# Tuning a nanobody against a coiled coil protein

The target is a coiled coil domain-containing protein from Acidobacteriota: MFEKRKAYESNLEAQLAMWKADIDVLRAKAGRAEVSAKVQYDKTIDSLERTHAEAGQRLHSLQEAGDETWESLKTGTEKAWTELRDLFHHSRGKH

The starting nanobody, numbered sequentially rather than by an antibody scheme: QVQLVESGGGLVQPGGSLRLSCAASGSIFDFIYMGWYRQAPGKQRELVAHISIAGITNYADSVKGRFTISRDNAKNTVYLQMNSLKPEDTAVYYCNERDILYFDFLGLGGEPEGSWGQGTQVTVSS

The two are predicted to dock like this:
Amino acid sequence: MFEKRKAYESNLEAQLAMWKADIDVLRAKAGRAEVSAKVQYDKTIDSLERTHAEAGQRLHSLQEAGDETWESLKTGTEKAWTELRDLFHHSRGKH
Amino acid sequence: QVQLVESGGGLVQPGGSLRLSCAASGSIFDFIYMGWYRQAPGKQRELVAHISIAGITNYADSVKGRFTISRDNAKNTVYLQMNSLKPEDTAVYYCNERDILYFDFLGLGGEPEGSWGQGTQVTVSS
């Protein structure tokens, strides 16, 4: 149980770190974008950052949870990962 | 919706090299995680390589050390440099969007979101 928990949490932490690197690249590009493209980039990056921060808060809660609570928090954490994926797909100009 | 066109395939001898190109059109290429896939006759399409927005790459074990994925956002293009080609690499190669879940251990990832193009044929034979 502890080994599975720790491996699961470490994988989530690694995923968040890789997403942070991507978001940082996107923010740097937004600083260099032309005005029309900048508006789209800024909206997308703001949404990604907010959702990334929420995912981080959920991971922190998961890491501190006792065994009984951990399973229920796991489901909410996975929903946050799905939400971030969905926000990213939405931002690609589906209209 | 992003449109993707593969090119650069051909016939080469074992040990040869090819560079595949995936030209993307659309307004948000910078936000697209990209993957190269291949499908040999009678087999399922498989992921060969993928690249993140930040340029982080991953490869199938069968091609690691021989293939290199890269992207040029100024040209909206992703490349697959294939070196030391083997007959086993014979397939139609496709590019597509990849899910941003780097680790599919959650079971939340799925098939690529984009439509499959026609692909580009790579044939490695003596």
């Amino acid at each position: 149980m502890f080994e599975k928990r720790k491996a699961y949490e470490s994988n989530l932490e690694a995923q968040l770190a890789m997403w942070k690197a991507d978001i940082d690249v996107l923010r740097a590009k937004a600083g260099r974008a032309e005005v029309s493209a900048k508006v789209q980039y800024d909206k997308t990056i703001d949404s990604l950052e907010r959702t990334h921060a929420e995912a981080g808060q959920r991971l922190h809660s998961l890491q501190e949870a006792g065994d009984e609570t951990w399973e229920s928090l796991k489901t909410g954490t996975e929903k946050a990962w799905t939400e971030l994926r969905d926000l990213f797909h939405h931002s690609r100009g589906k209209h | 919706q992003v449109q993707l066109v593969e090119s650069g395939g051909g016939l080469v001898q074992p040990g040869g090299s090819l560079r595949l190109s995936c030209a993307a059109s659309g307004s948000i290429f910078d936000f697209i995680y990209m993957g190269w896939y291949r499908q040999a006759p009678g087999k399922q399409r498989e992921l060969v390589a993928h690249i993140s927005i930040a340029g982080i790459t991953n490869y199938a074990d069968s091609v690691k050390g021989r293939f290199t994925i890269s992207r040029d956002n100024a040209k909206n293009t992703v490349y697959l440099q294939m070196n030391s080609l083997k007959p086993e690499d014979t397939a139609v190669y496709y590019c597509n969007e990849r899910d941003i879940l780097y680790f599919d251990f959650l079971g939340l990832g799925g098939e690529p979101e984009g439509s499959w193009g026609q692909g580009t044929q790579v044939t490695v034979s003596s």

All structures and binding outcomes here are computed predictions, not measurements.

## Along CDR2 and CDR3

After changing I to V at position 56 and L to V at position 101, the nanobody's predicted affinity is maintained. V56 still rests on target M18. In a shifted pose, V101 keeps target W19 and R85 and adds T51 and F88, while contacts farther along CDR3 lapse. The starting sequence remains the working design.

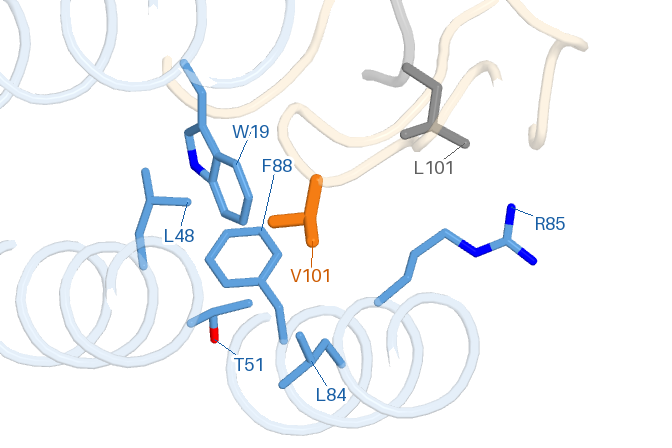
L to V at position 101 near target W19, R85 and F88, with the old binder overlaid on the new pose (old side chain gray, new orange, target blue). Throughout, dashed lines are the polar contacts of just the one model drawn; the discussion ignores those that don't recur across predictions.

With F to P at position 105, the complex is likely looser. F105 lies against target Y8, N11 and L12, whereas the mutant has no reliable pose. Losing the aromatic ring or constraining the backbone could be responsible.

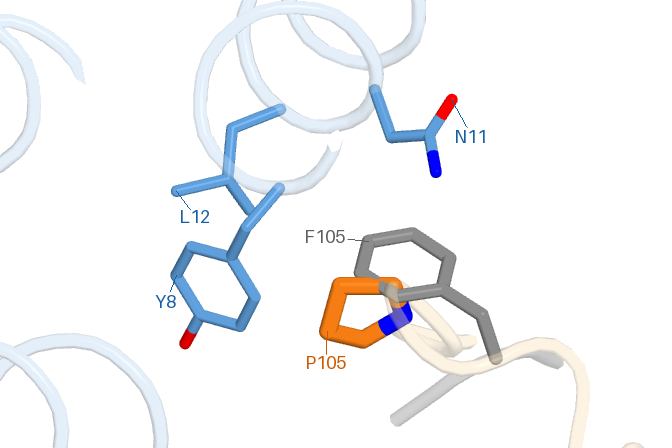
F to P at position 105, beside target Y8, N11 and L12.

The mutant combining L to Q at position 101 and E to Y at position 113 is expected to bind much as the working design does. The pose shifts, position 101 gives up packing on target W19 and R85, and position 113 loses its salt bridge to target K94. New packing elsewhere may compensate. Neither change is kept.

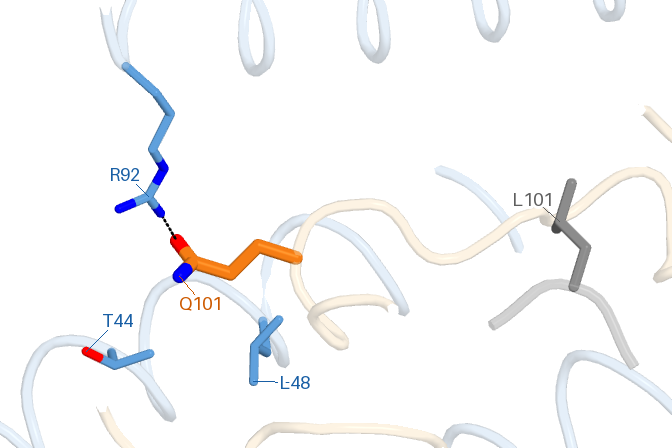
L to Q at position 101 near target T44, L48 and R92, with the old binder overlaid on the new pose.

Predicted affinity falls sharply following A to V at position 54. A54 nestles against target A21 and D22, and its backbone hydrogen-bonds to the latter. The mutant cannot be placed with confidence, suggesting that branched valine crowds this spot.

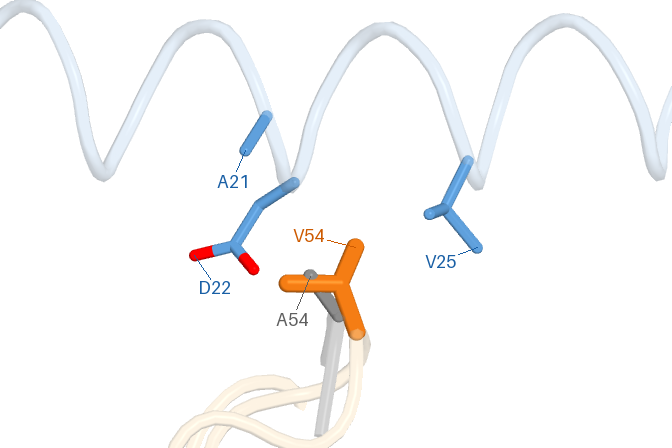
A to V at position 54, overlaid on the earlier pose beside target A21, D22 and V25.

The complex bearing I to Y at position 100 is likely looser. I100 packs against target W19, R85 and F88, with a backbone hydrogen bond to W19. No dependable pose emerges for tyrosine, whose ring may fit poorly among those large neighbors.

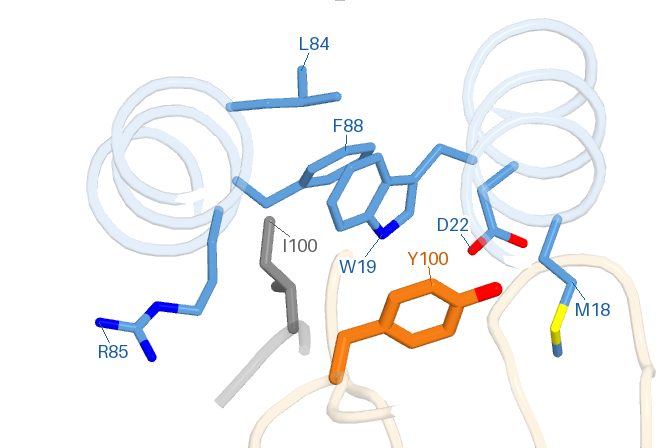
I to Y at position 100, among target W19, R85 and F88.

The mutant with I to H at position 53 is predicted to bind far less avidly. Isoleucine covers target D22, V25 and L26. Polar histidine probably suits that partly hydrophobic patch less well, though its placement is uncertain.

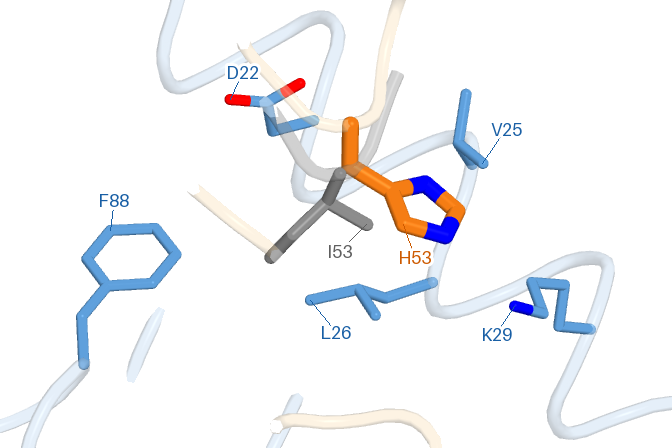
I to H at position 53, beside target D22, V25 and L26.

Computed affinity decreases with A to F at position 54. Alanine's close fit against target A21 and D22 again gives way to an uncertain pose. Space seems limited, but phenylalanine costs less than the smaller valine, so shape may matter alongside size.

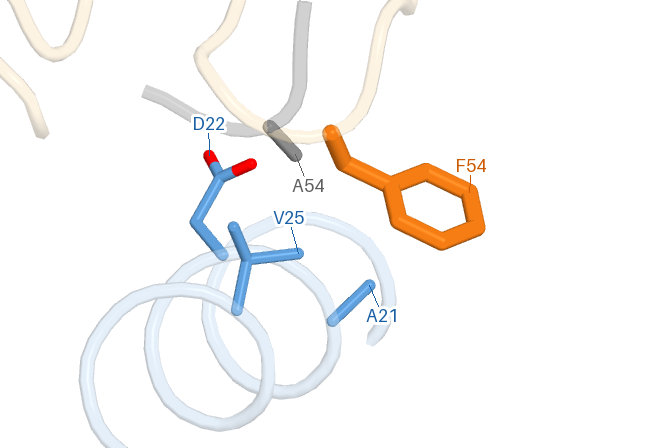
A to F at position 54, beside target A21, D22 and V25.

## The CDR1 side

With D to E at position 30, the complex is likely looser. D30 forms a salt bridge with target K29. Glutamate keeps the charge yet yields no trustworthy pose, hinting that side chain length matters too.

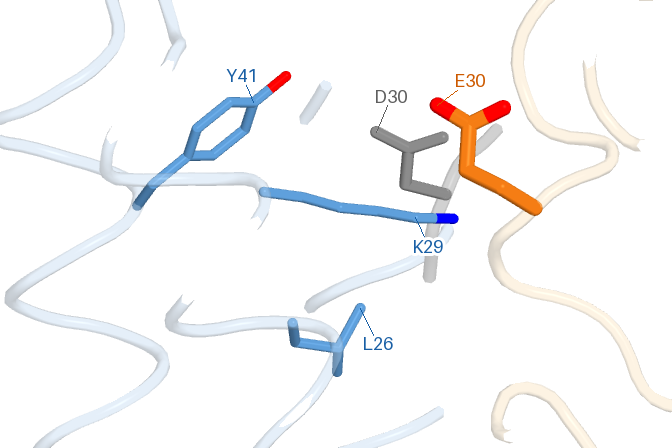
D to E at position 30, near target L26, K29 and Y41.

The mutant with F to L at position 31 is expected to bind more avidly, and becomes the working design. Leucine retains phenylalanine's contacts with target L26 and T44 and adds Q40 and Y41. The pose shifts, also bringing binder I28 onto target Q40. A smaller, more flexible hydrophobic side chain may let the loop settle more comfortably against the helices.

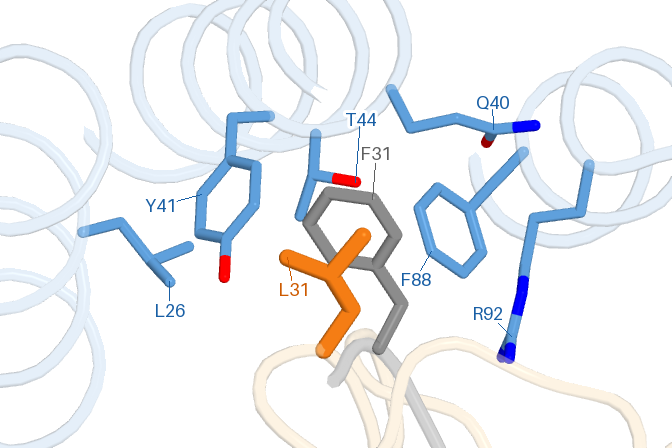
F to L at position 31, among target L26, Q40, Y41 and T44.

Predicted affinity drops steeply following Y to E at position 33. Y33 touches target M18 and D22 and hydrogen-bonds to the aspartate. Glutamate instead puts a negative charge beside that acid, probably trading a hydrogen bond for repulsion.

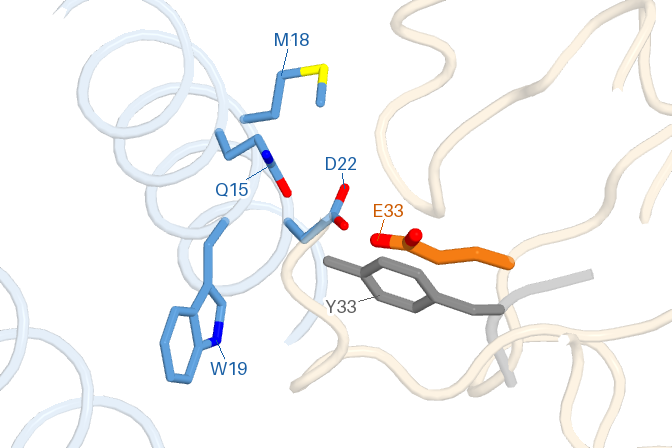
Y to E at position 33, near target M18 and D22.

## Around target M18 and H89

The complex bearing S to T at position 52 and E to L at position 113 is likely tighter, and both changes join the working design. S52 packs against target M18 and hydrogen-bonds to D22, while T52 only grazes them. E113 by now just brushes target H89, and L113 lightly touches H89 and K94. Binder L108 gains packing on target W81, but the contacts do not clearly explain the improvement, and neither change can be credited alone.

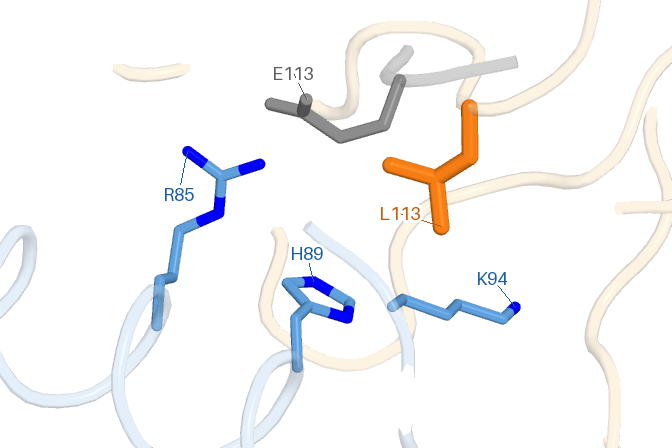
E to L at position 113, near target R85, H89 and K94.

The mutant with L to Y at position 113 is predicted to bind less avidly. Tyrosine sits against target H89, which leucine only skims, so the contacts leave the decline unexplained.

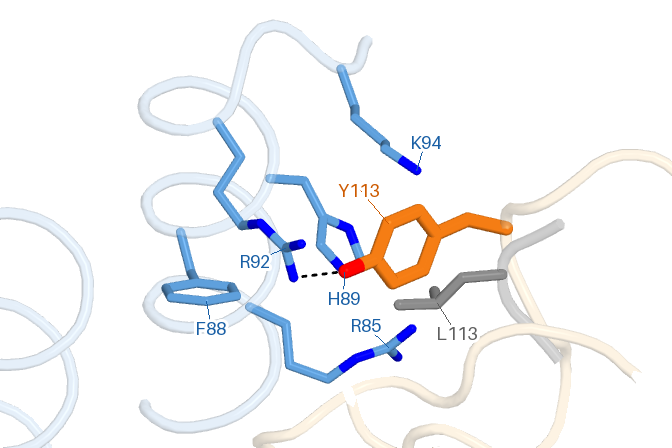
L to Y at position 113, near target H89, R92 and K94.

## CDR3 and the ends of the loops

Modelled affinity holds steady following L to P at position 106. Leucine's packing on target Y8, E78 and W81 is exchanged for a backbone hydrogen bond to target N11. Together with shifts elsewhere, the trade appears even, and L106 stays.

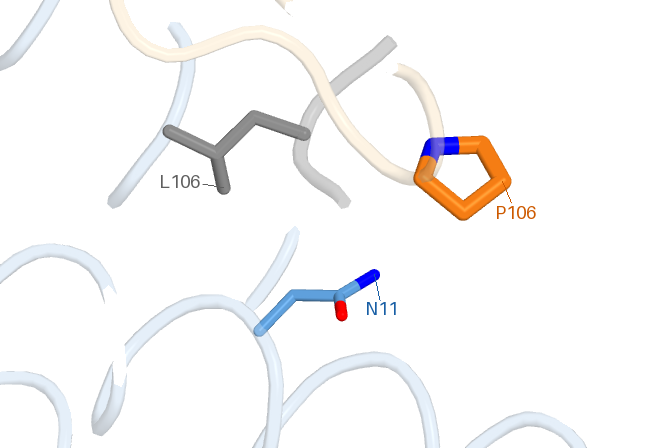
L to P at position 106 beside target N11, with the old binder overlaid on the new pose.

With Y to F at position 102, the complex is likely no tighter or looser. Y102 makes only glancing contact with target Q15, while F102 leans on target M18. The hydroxyl seems dispensable here, but the change is not adopted.

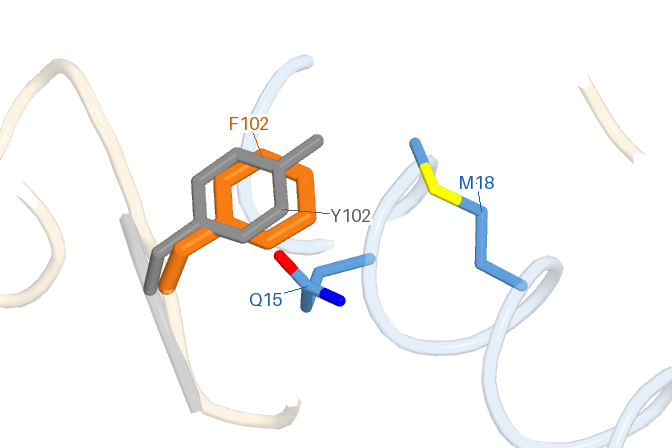
Y to F at position 102, beside target Q15 and M18.

The mutant with M to F at position 34 is expected to bind about as well as the working design. Neither side chain consistently reaches the target, and M34 stays.

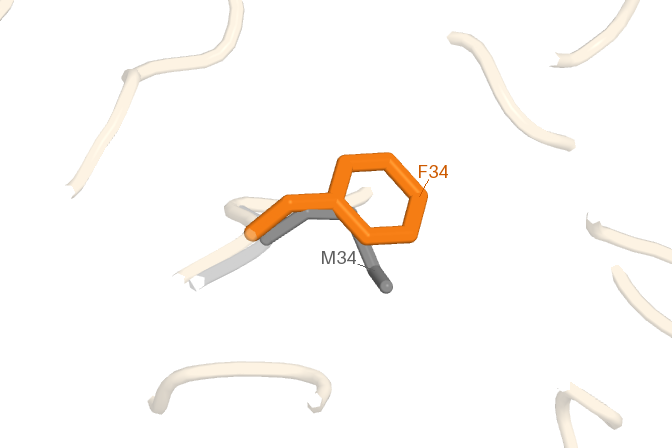
M to F at position 34, with no target residue close enough to show.

Predicted affinity increases following R to H at position 98, and the change enters the working design. Neither residue steadily contacts the target, so the effect is probably indirect, perhaps through the shape of CDR3. Binder I100 gains packing on target W19, and binder I53 recovers a backbone hydrogen bond to target D22, although binder F103 and F105 shed some contacts.

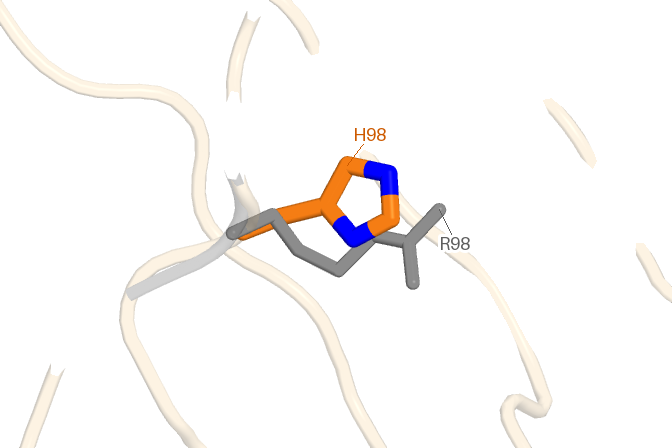
R to H at position 98, with no target residue close enough to show.

## Facing target W19 and D22

The complex bearing L to K at position 101 is likely much looser. L101 packs among target W19, T51, R85 and F88, and its backbone hydrogen-bonds to target W81. Lysine merely brushes the two tryptophans. Since valine and glutamine are tolerated in the earlier paired changes, the trouble may be a positive charge in a largely hydrophobic site near target R85.

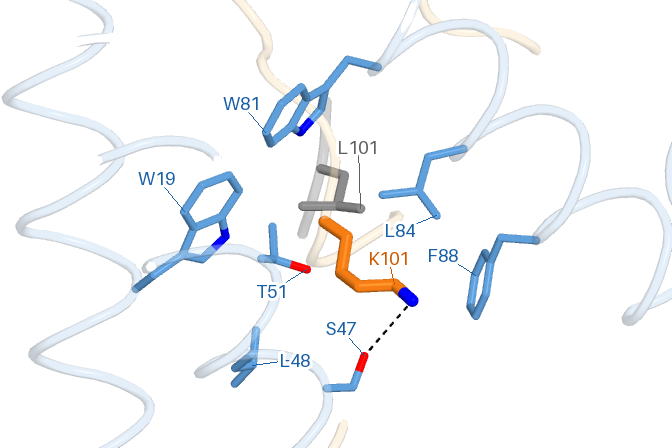
L to K at position 101, among target W19, T51, W81 and F88.

The mutant with Y to F at position 33 is expected to bind far less avidly. Removing the hydroxyl eliminates the hydrogen bond to target D22, leaving the ring in faint contact with target D22 and L48. Alongside the glutamate result, this suggests that the position needs a hydrogen bond donor.

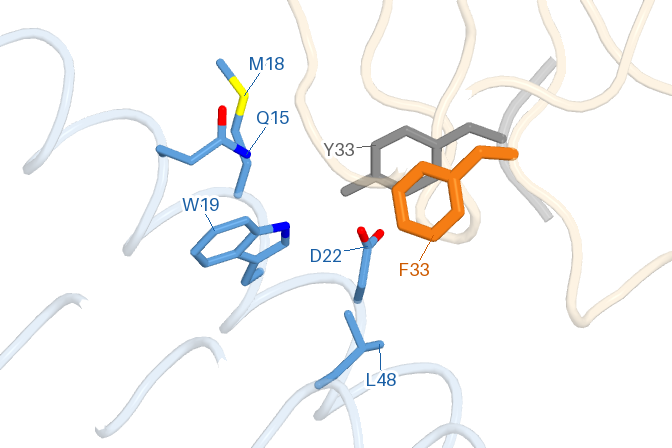
Y to F at position 33, near target W19, D22 and L48.

## The whole interface

The best design carries F to L at position 31, S to T at position 52, R to H at position 98 and E to L at position 113. It is predicted to bind far better than the starting nanobody, with a confidently modelled interface.

Its sequence is: QVQLVESGGGLVQPGGSLRLSCAASGSIFDLIYMGWYRQAPGKQRELVAHITIAGITNYADSVKGRFTISRDNAKNTVYLQMNSLKPEDTAVYYCNEHDILYFDFLGLGGEPLGSWGQGTQVTVSS

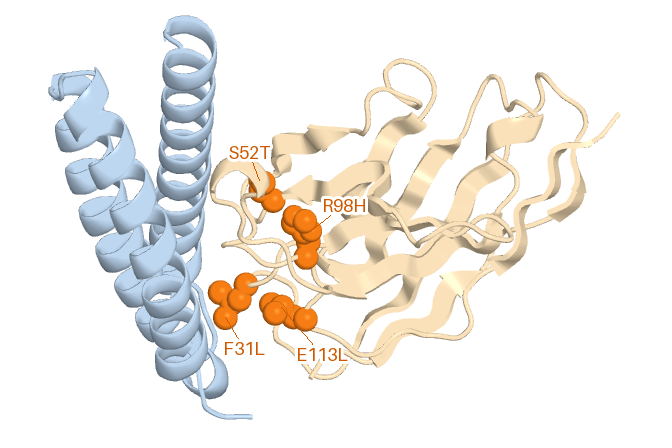
The final complex, with the target pale blue, the binder pale orange and the changed side chains as orange spheres.

The predictions favor a binder that surrounds target D22 with hydrogen bonds, from the Y33 hydroxyl and the backbones of hydrophobic I53 and small A54. In CDR1, they prefer a short acid at position 30, facing target K29, and leucine over phenylalanine at position 31.

In CDR3, they favor aliphatic I100 and L101 against target W19 and F88, and aromatic F105 against target Y8. Histidine is preferred to arginine at position 98, apparently indirectly, while T52 and L113 are supported as a pair. Binder positions 34, 102 and 106 tolerate the replacements tried.

The changes to avoid, on these predictions, are losing the hydroxyl or adding an acid at position 33, lengthening the acid at 30 and enlarging 54, along with histidine at 53, tyrosine at 100, lysine at 101, proline at 105 and tyrosine in place of leucine at 113.